# Minibinder changes against a DUF4160 domain-containing protein

The target is a DUF4160 domain-containing protein from the FCB group.

Target sequence: MPTIDRFDGIKVNIYNGDHRPPHIHVLYNEFEALLTIESIEVYAGELPTKQLKKAMDWLAGNSDWALEVFYELNENLR

Starting binder sequence: QSLLERAQLFERIYELIDPADPGRAMRMAPGLHGVVMRLMAALAEEEQAHRQNQGGSAQEARDLARARRILEELAPRLERVMQ

Modelled complex:
């Protein structure tokens, strides 16, 4: 399970064999949300408001290289 | 999952921050530097745990050493981009 970052109890994962649109999985305690990398929107699931804000801030600073990681792990979707 | 695999991932991602595109490099570097620094902190914790165990595997020690070399090369390169 490829965790690409961890902070403040939050895990950010990008998986191989996943699906479009390019997205990250954000995990916090029992919560999981899928956020789109390009538009920075909740695609599925949920997070508490504070952690969602932190995840969106993370994407704002990391989306360009996170998109490359997504495609490296999901080359068939490029 | 292993710290080595994560370090190797970021080594490959760094190669995508080709200096031929300085605008992209400047956008990517601060975030990627933060991730690398957090990974270095996690590595330091694993190294400490390995030392306290004494009986940790030789393979684990080699992997930790390789991961450290990777991250110690990446961090200053990213810092230079950010200046």
């Amino acid at each position: 399970m490829p965790t690409i970052d961890r902070f403040d109890g939050i895990k950010v994962n990008i998986y191989n064999g996943d699906h479009r649109p390019p997205h990250i999985h954000v995990l916090y305690n029992e919560f999981e949300a899928l956020l789109t990398i390009e538009s920075i929107e909740v695609y599925a699931g949920e997070l508490p408001t504070k952690q969602l804000k932190k995840a969106m801030d993370w994407l704002a600073g990391n989306s360009d290289w996170a998109l490359e990681v997504f495609y490296e792990l999901n080359e068939n979707l490029r | 999952q292993s710290l080595l695999e994560r370090a190797q991932l970021f080594e490959r991602i760094y190669e995508l921050i080709d200096p031929a595109d300085p605008g992209r490099a400047m956008r990517m570097a601060p975030g990627l530097h933060g991730v690398v620094m957090r990974l270095m902190a996690a590595l330091a914790e694993e190294e400490q745990a390995h030392r306290q165990n004494q009986g940790g595997s030789a393979q684990e020690a080699r992997d930790l050493a390789r991961a450290r070399r990777i991250l110690e090369e990446l961090a200053p390169r990213l810092e230079r981009v950010m200046q």

All structures and binding outcomes here are computed predictions, not measurements.

## Round 1: Q1M/F10V/G31A

Predicted binding after Q1M/F10V/G31A is far weaker than for the starting design. In the starting binder, loop residue Gln1 hydrogen-bonds to the backbone of target Met1, Phe10 in helix 1 rests on target Ile4 and Trp65, and Gly31 in helix 2 grazes target Gly61, Asn62 and Trp65. The variant cannot be placed reliably on the target, and this round does not separate the changes. The start remains the working design.

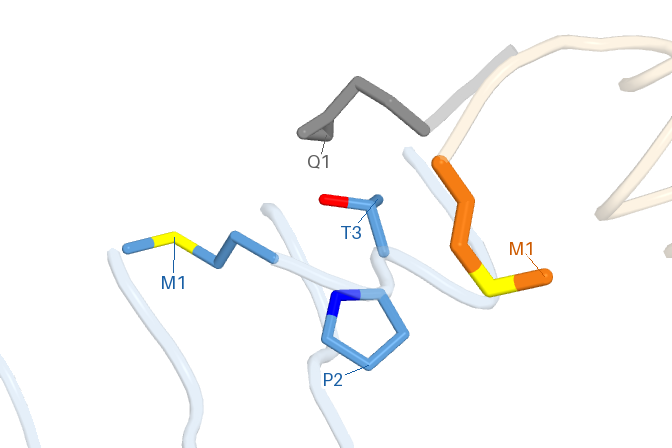
Q1M laid onto the earlier pose, with the old side chain gray, the new one orange, and target Met1, Pro2 and Thr3 blue. These views use one predicted model apiece and draw its polar contacts as dashes; the text goes by what most predictions agree on, which may be fewer bonds.

## Round 2: Q1L/L16V/L32G

With Q1L/L16V/L32G, modelled affinity for the target worsens sharply. The binder gives up the Gln1 amide, shortens Leu16 in helix 1, which lies against target Glu68, and removes the Leu32 side chain in helix 2, which lies against target Trp65. Any of these losses could matter, but no dependable bound structure emerges to show which.

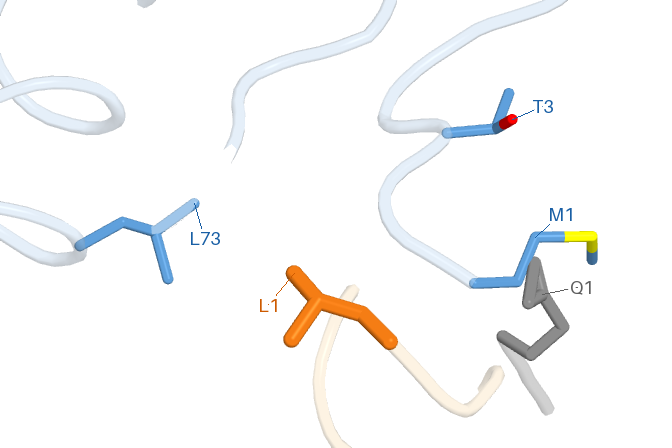
Q1L with target Met1, Thr3 and Leu73.

## Round 3: R24A/L32Y/V35I

R24A/L32Y/V35I is a large predicted regression from the working design. Binder Arg24 in helix 2 forms salt bridges with target Asp64 and Glu68, which alanine cannot do. Binder Leu32 and Val35 both touch target Trp65, so larger replacements may crowd it. Both explanations are tentative, since the variant's placement is uncertain.

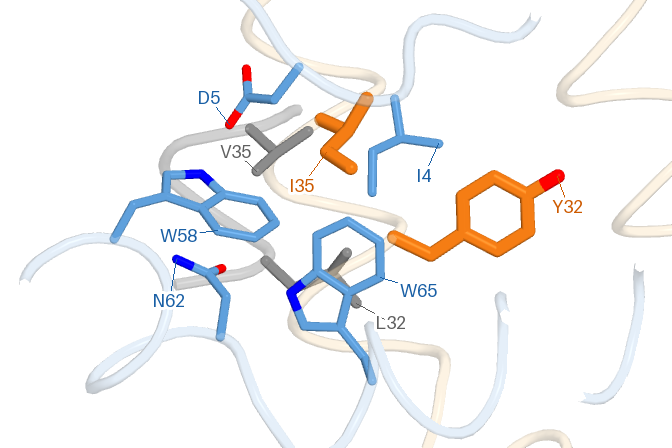
V35I and L32Y with target Ile4, Asp5, Trp58, Asn62 and Trp65.

## Round 4: R6E

Computed binding after R6E is far weaker. Binder Arg6, in helix 1, hydrogen-bonds to the backbone of target Thr3. Glutamate instead forms a salt bridge with the target's own Arg6, while binder Ile13 loses contact with target Trp65. The new charge pair apparently does not make up for what is lost.

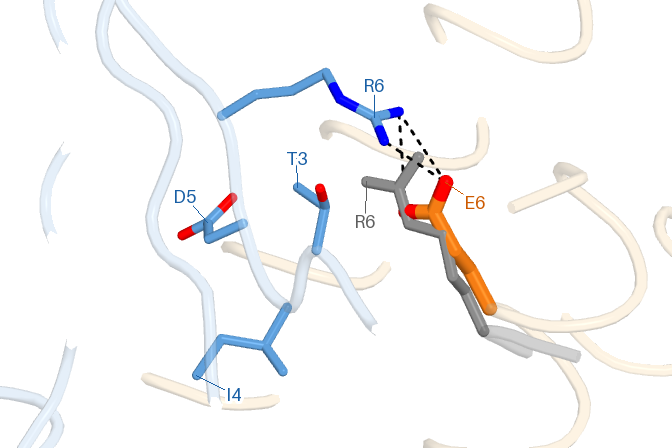
R6E with target Thr3, Ile4, Asp5 and Arg6.

## Round 5: L9R/I13L/R27K

With L9R/I13L/R27K, predicted affinity falls steeply. In binder helix 1, Leu9 touches target Val69, and Ile13 sits against target Trp65, Glu68 and Val69. Binder Arg27 in helix 2 only brushes target Gly61 and Asp64. Adding charge or altering branching near Val69 may spoil a hydrophobic fit, though there is no trustworthy pose to confirm this.

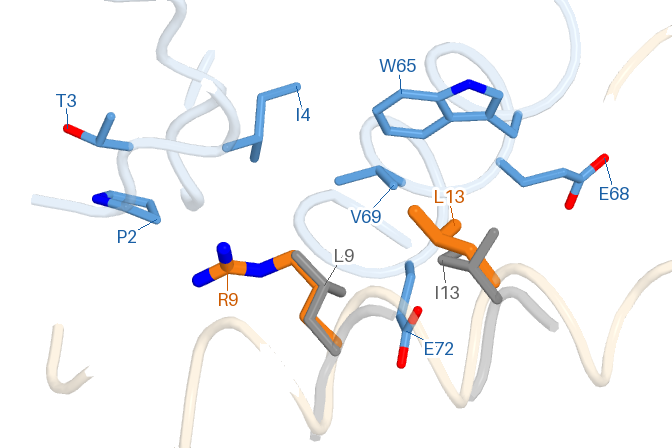
I13L and L9R laid onto the earlier pose, with target residues including Ile4, Trp65, Glu68, Val69 and Glu72.

## Round 6: Q1M

Q1M alone is a large computed regression, with no well-defined binding position. Methionine is similar in size to glutamine but lacks the amide that bonds to the backbone of target Met1, which suggests that this polar contact matters. The change could by itself account for round 1. The working design is still the start.

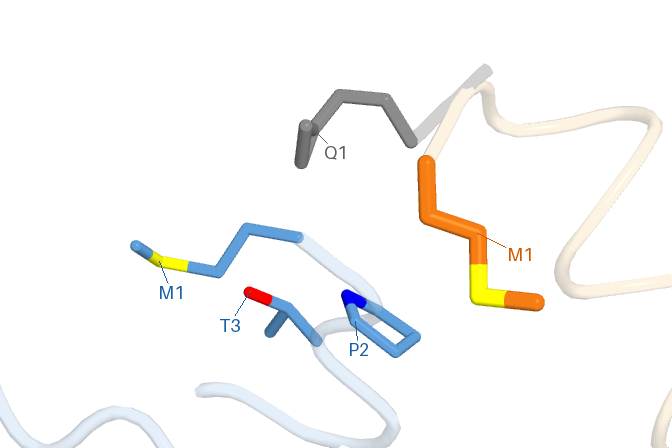
Q1M laid onto the earlier pose, beside target Met1, Pro2 and Thr3.

## Round 7: Q1N/L16R/V35A

Predicted binding after Q1N/L16R/V35A is stronger, and this becomes the working design. Binder Asn1 makes a backbone-to-backbone hydrogen bond with target Met1, rests on target Pro2 and bonds to the backbone of target Thr3. Binder Arg16 keeps leucine's contact with target Glu68 and adds salt bridges to target Glu68, Glu72 and Glu75, although it approaches the like-charged target Arg78. Binder Ala35 still touches target Trp65 but no longer reaches Asp5.

Elsewhere, binder Arg6, Ile13 and Arg27 gain contact with target Ile4, Glu72 and Asp64, respectively, while binder Ile13 leaves target Trp65 and binder Arg24 leaves target Asp64. Backbone bonding and charge matching are both plausible contributors, but no single change can take the credit.

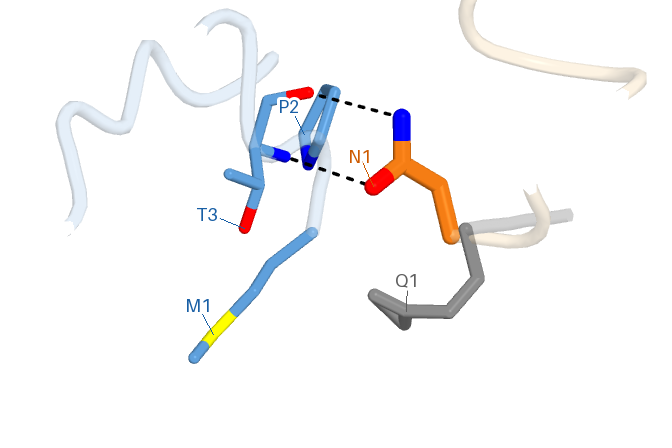
Q1N with target Met1, Pro2 and Thr3.

## Round 8: I13V

With I13V, modelled affinity is roughly maintained, and the change is not kept. Valine holds on to target Glu68 and Val69 but falls short of Glu72. Binder Leu9 gains target Leu73, while binder Asn1 loses target Pro2 and Thr3, and binder Met28 loses target Glu68. A smaller branched hydrophobic residue seems sufficient here.

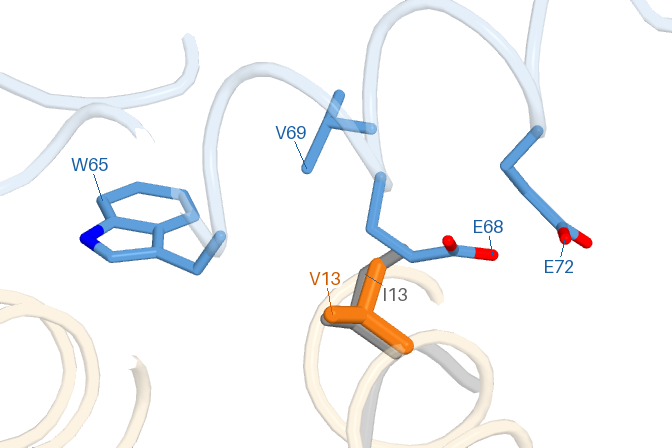
I13V with target Trp65, Glu68, Val69 and Glu72.

## Round 9: L32I

L32I is a predicted regression from the working design. Both isomers lie against target Trp65. Elsewhere, the salt bridge to target Asp64 passes from binder Arg27 to Arg24, binder Ile17 gains target Glu68, and binder Arg6 loses target Ile4. These exchanges do not clearly explain the decline, though leucine's shape may suit the tryptophan ring better.

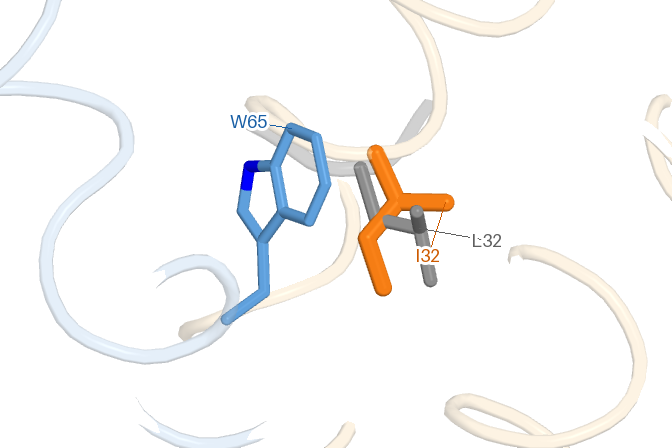
L32I with target Trp65.

## Round 10: F10V

Computed binding after F10V is about the same, and the working design keeps Phe10. Phenylalanine touches target Trp65, whereas valine makes no lasting target contact. Binder Arg6 trades target Thr3 and Ile4 for the like-charged target Arg6, and binder Leu9 picks up target Ile4. The contacts do not explain why this costs so little, but the ring appears dispensable in this background.

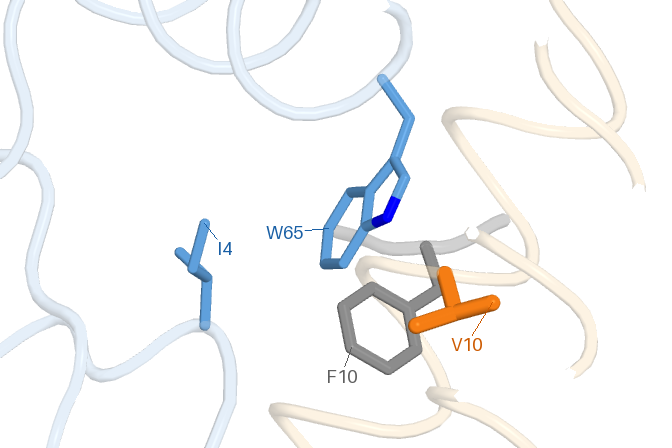
F10V with target Ile4 and Trp65.

## Round 11: R16H

With R16H, predicted affinity holds about level, and the binder retains Arg16. Histidine gives up the salt bridges and only skims target Glu68 and Glu72. Being mostly neutral, it also avoids repulsion from target Arg78, which may offset the loss.

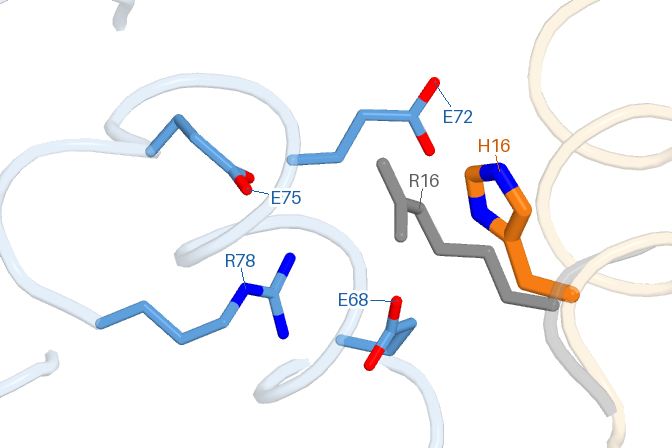
R16H with target Glu68, Glu72, Glu75 and Arg78.

## Round 12: I13H

I13H is a large modelled regression, and the variant finds no convincing pose. Binder Ile13 fits against target Glu68, Val69 and Glu72. Since valine is tolerated, the likely problem is a rigid, polar ring in a spot suited to compact hydrocarbon side chains.

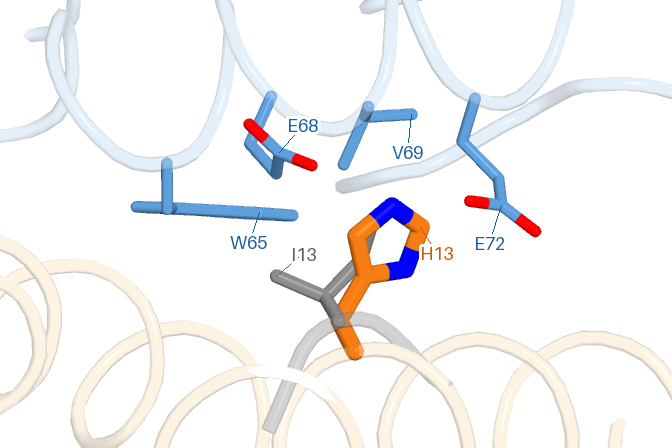
I13H with target Trp65, Glu68, Val69 and Glu72.

## Round 13: R16Y/A35L/R38A

Binding after R16Y/A35L/R38A is expected to be far weaker. The changes remove the charge that pairs binder Arg16 with the target's glutamates, add bulk beside target Trp65, and delete the salt bridge from binder Arg38 in helix 2 to target Asp5. Lost attraction or crowding could be responsible, but the modelled complex is too uncertain to tell.

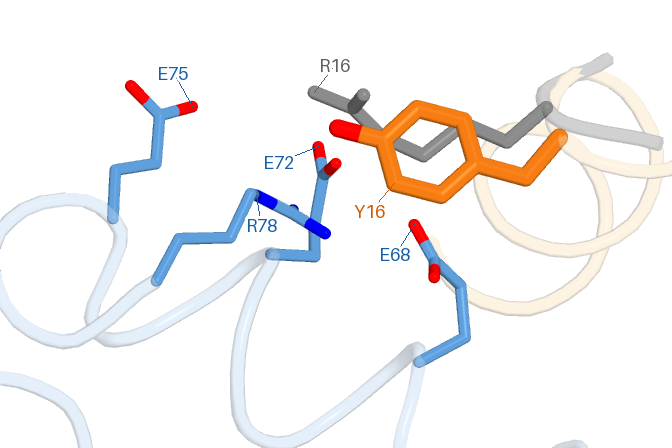
R16Y laid onto the earlier pose, with target Glu68, Glu72, Glu75 and Arg78.

## Round 14: L9E

With L9E, computed affinity worsens. Leucine's hydrophobic contact with target Val69 gives way to a negative charge near target Glu72, so repulsion and lost packing probably both contribute. Binder Arg6 also lets go of target Thr3 and Ile4, and binder Ile13 of target Glu72.

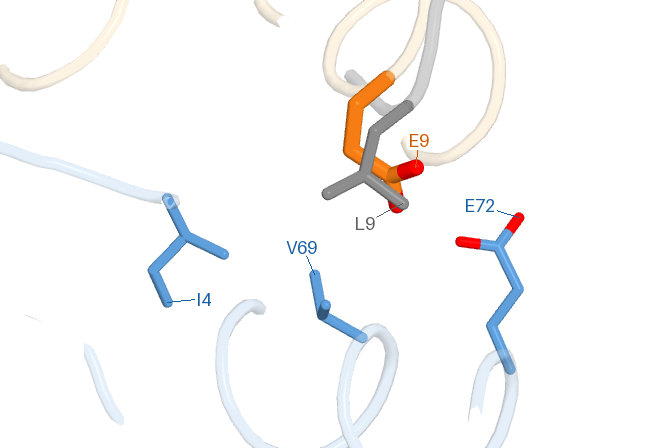
L9E with target Ile4, Val69 and Glu72.

## Round 15: P30T

P30T is a predicted improvement and joins the working design. Neither residue at this helix 2 position makes a persistent target contact. Binder Arg24 regains its packing and salt bridge with target Asp64, while binder Ile13 and Arg16 lose target Glu72. The benefit is probably indirect: threonine supplies the backbone NH that proline lacks, which may let the helix settle into a better position.

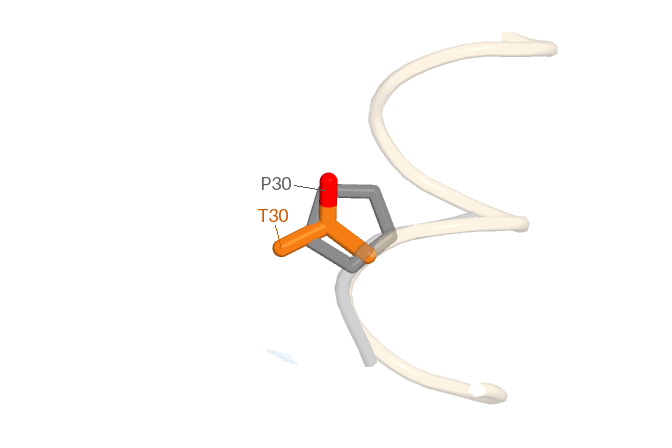
P30T, with no target residue near enough to be drawn.

## Round 16: I13T

Modelled binding after I13T is weaker than for the new working design. Threonine touches target Glu68 and Val69 just as isoleucine does. Binder Leu9 gains target Glu72 and Leu73, binder Arg12 leans onto target Glu72, and binder Arg6 loses target Ile4. Threonine is shaped like the previously tolerated valine, so its hydroxyl is the likely liability.

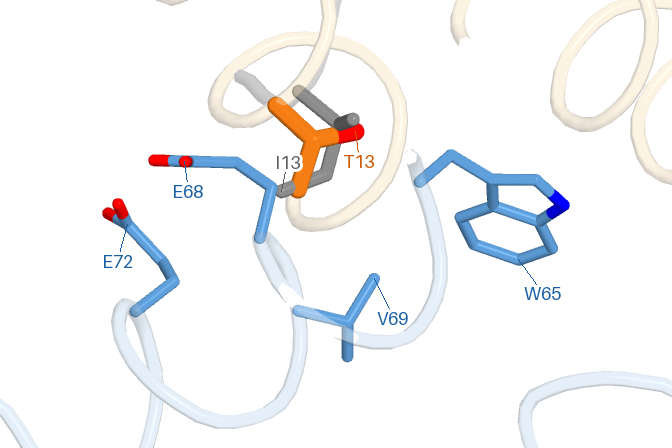
I13T with target Trp65, Glu68, Val69 and Glu72.

## Round 17: R16H

With R16H on top of P30T, predicted affinity is about maintained, and the working design stands. Histidine rests against target Glu68 in place of arginine's salt bridge, and the like-charge approach to target Arg78 disappears. As in round 11, the effects may cancel.

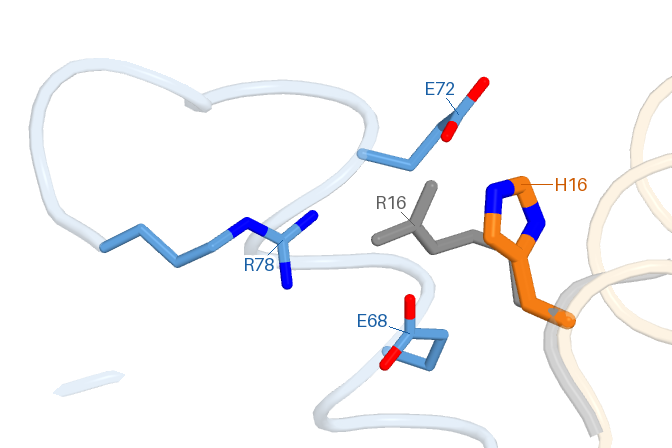
R16H with target Glu68, Glu72 and Arg78.

## Final design: Q1N/L16R/P30T/V35A

The best design combines the changes from rounds 7 and 15. It is predicted to bind far better than the start, with a confidently modelled interface.

Final binder sequence: NSLLERAQLFERIYERIDPADPGRAMRMATGLHGAVMRLMAALAEEEQAHRQNQGGSAQEARDLARARRILEELAPRLERVMQ

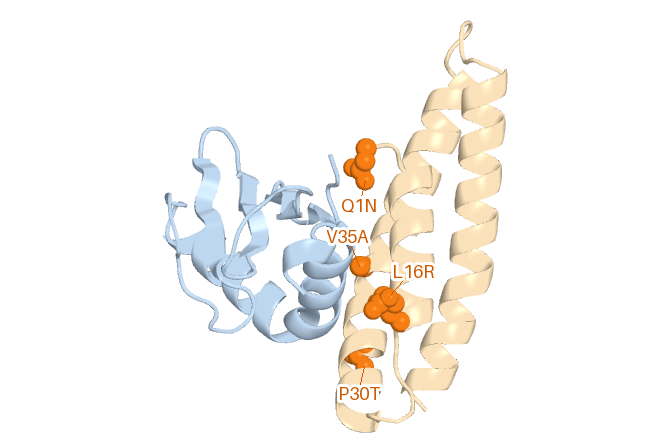
The whole final complex, with the target pale blue, the binder pale orange and the Q1N/L16R/P30T/V35A side chains as orange spheres.

## What this target wants from a binder

The predictions favor hydrogen-bonding side chains facing the target's N-terminal backbone: an amide at binder position 1 and arginine at 6. They also favor aliphatic residues against the target's helix, with binder Leu9 and Ile13 (or valine) on target Val69, and binder Leu32 on target Trp65. Binder Phe10, Met28 and Ala35 complete the cover over Trp65, although position 10 tolerates valine and Met28 is never varied.

Around this patch, binder arginines meet target acids: Arg12 with Glu72, Arg16 with Glu68, Arg24 with Asp64 and Glu68, Arg27 with Asp64, and Arg38 with Asp5. Of these, only Arg16 is changed alone, and histidine does about as well. Away from the interface, threonine is favored over proline at binder position 30.

In the binder, the predictions argue against methionine at 1, glutamate at 6 or 9, histidine or threonine at 13, and isoleucine at 32. Larger residues at 35 and removal of Arg24 or Arg38 warrant caution, though they are seen only alongside other changes.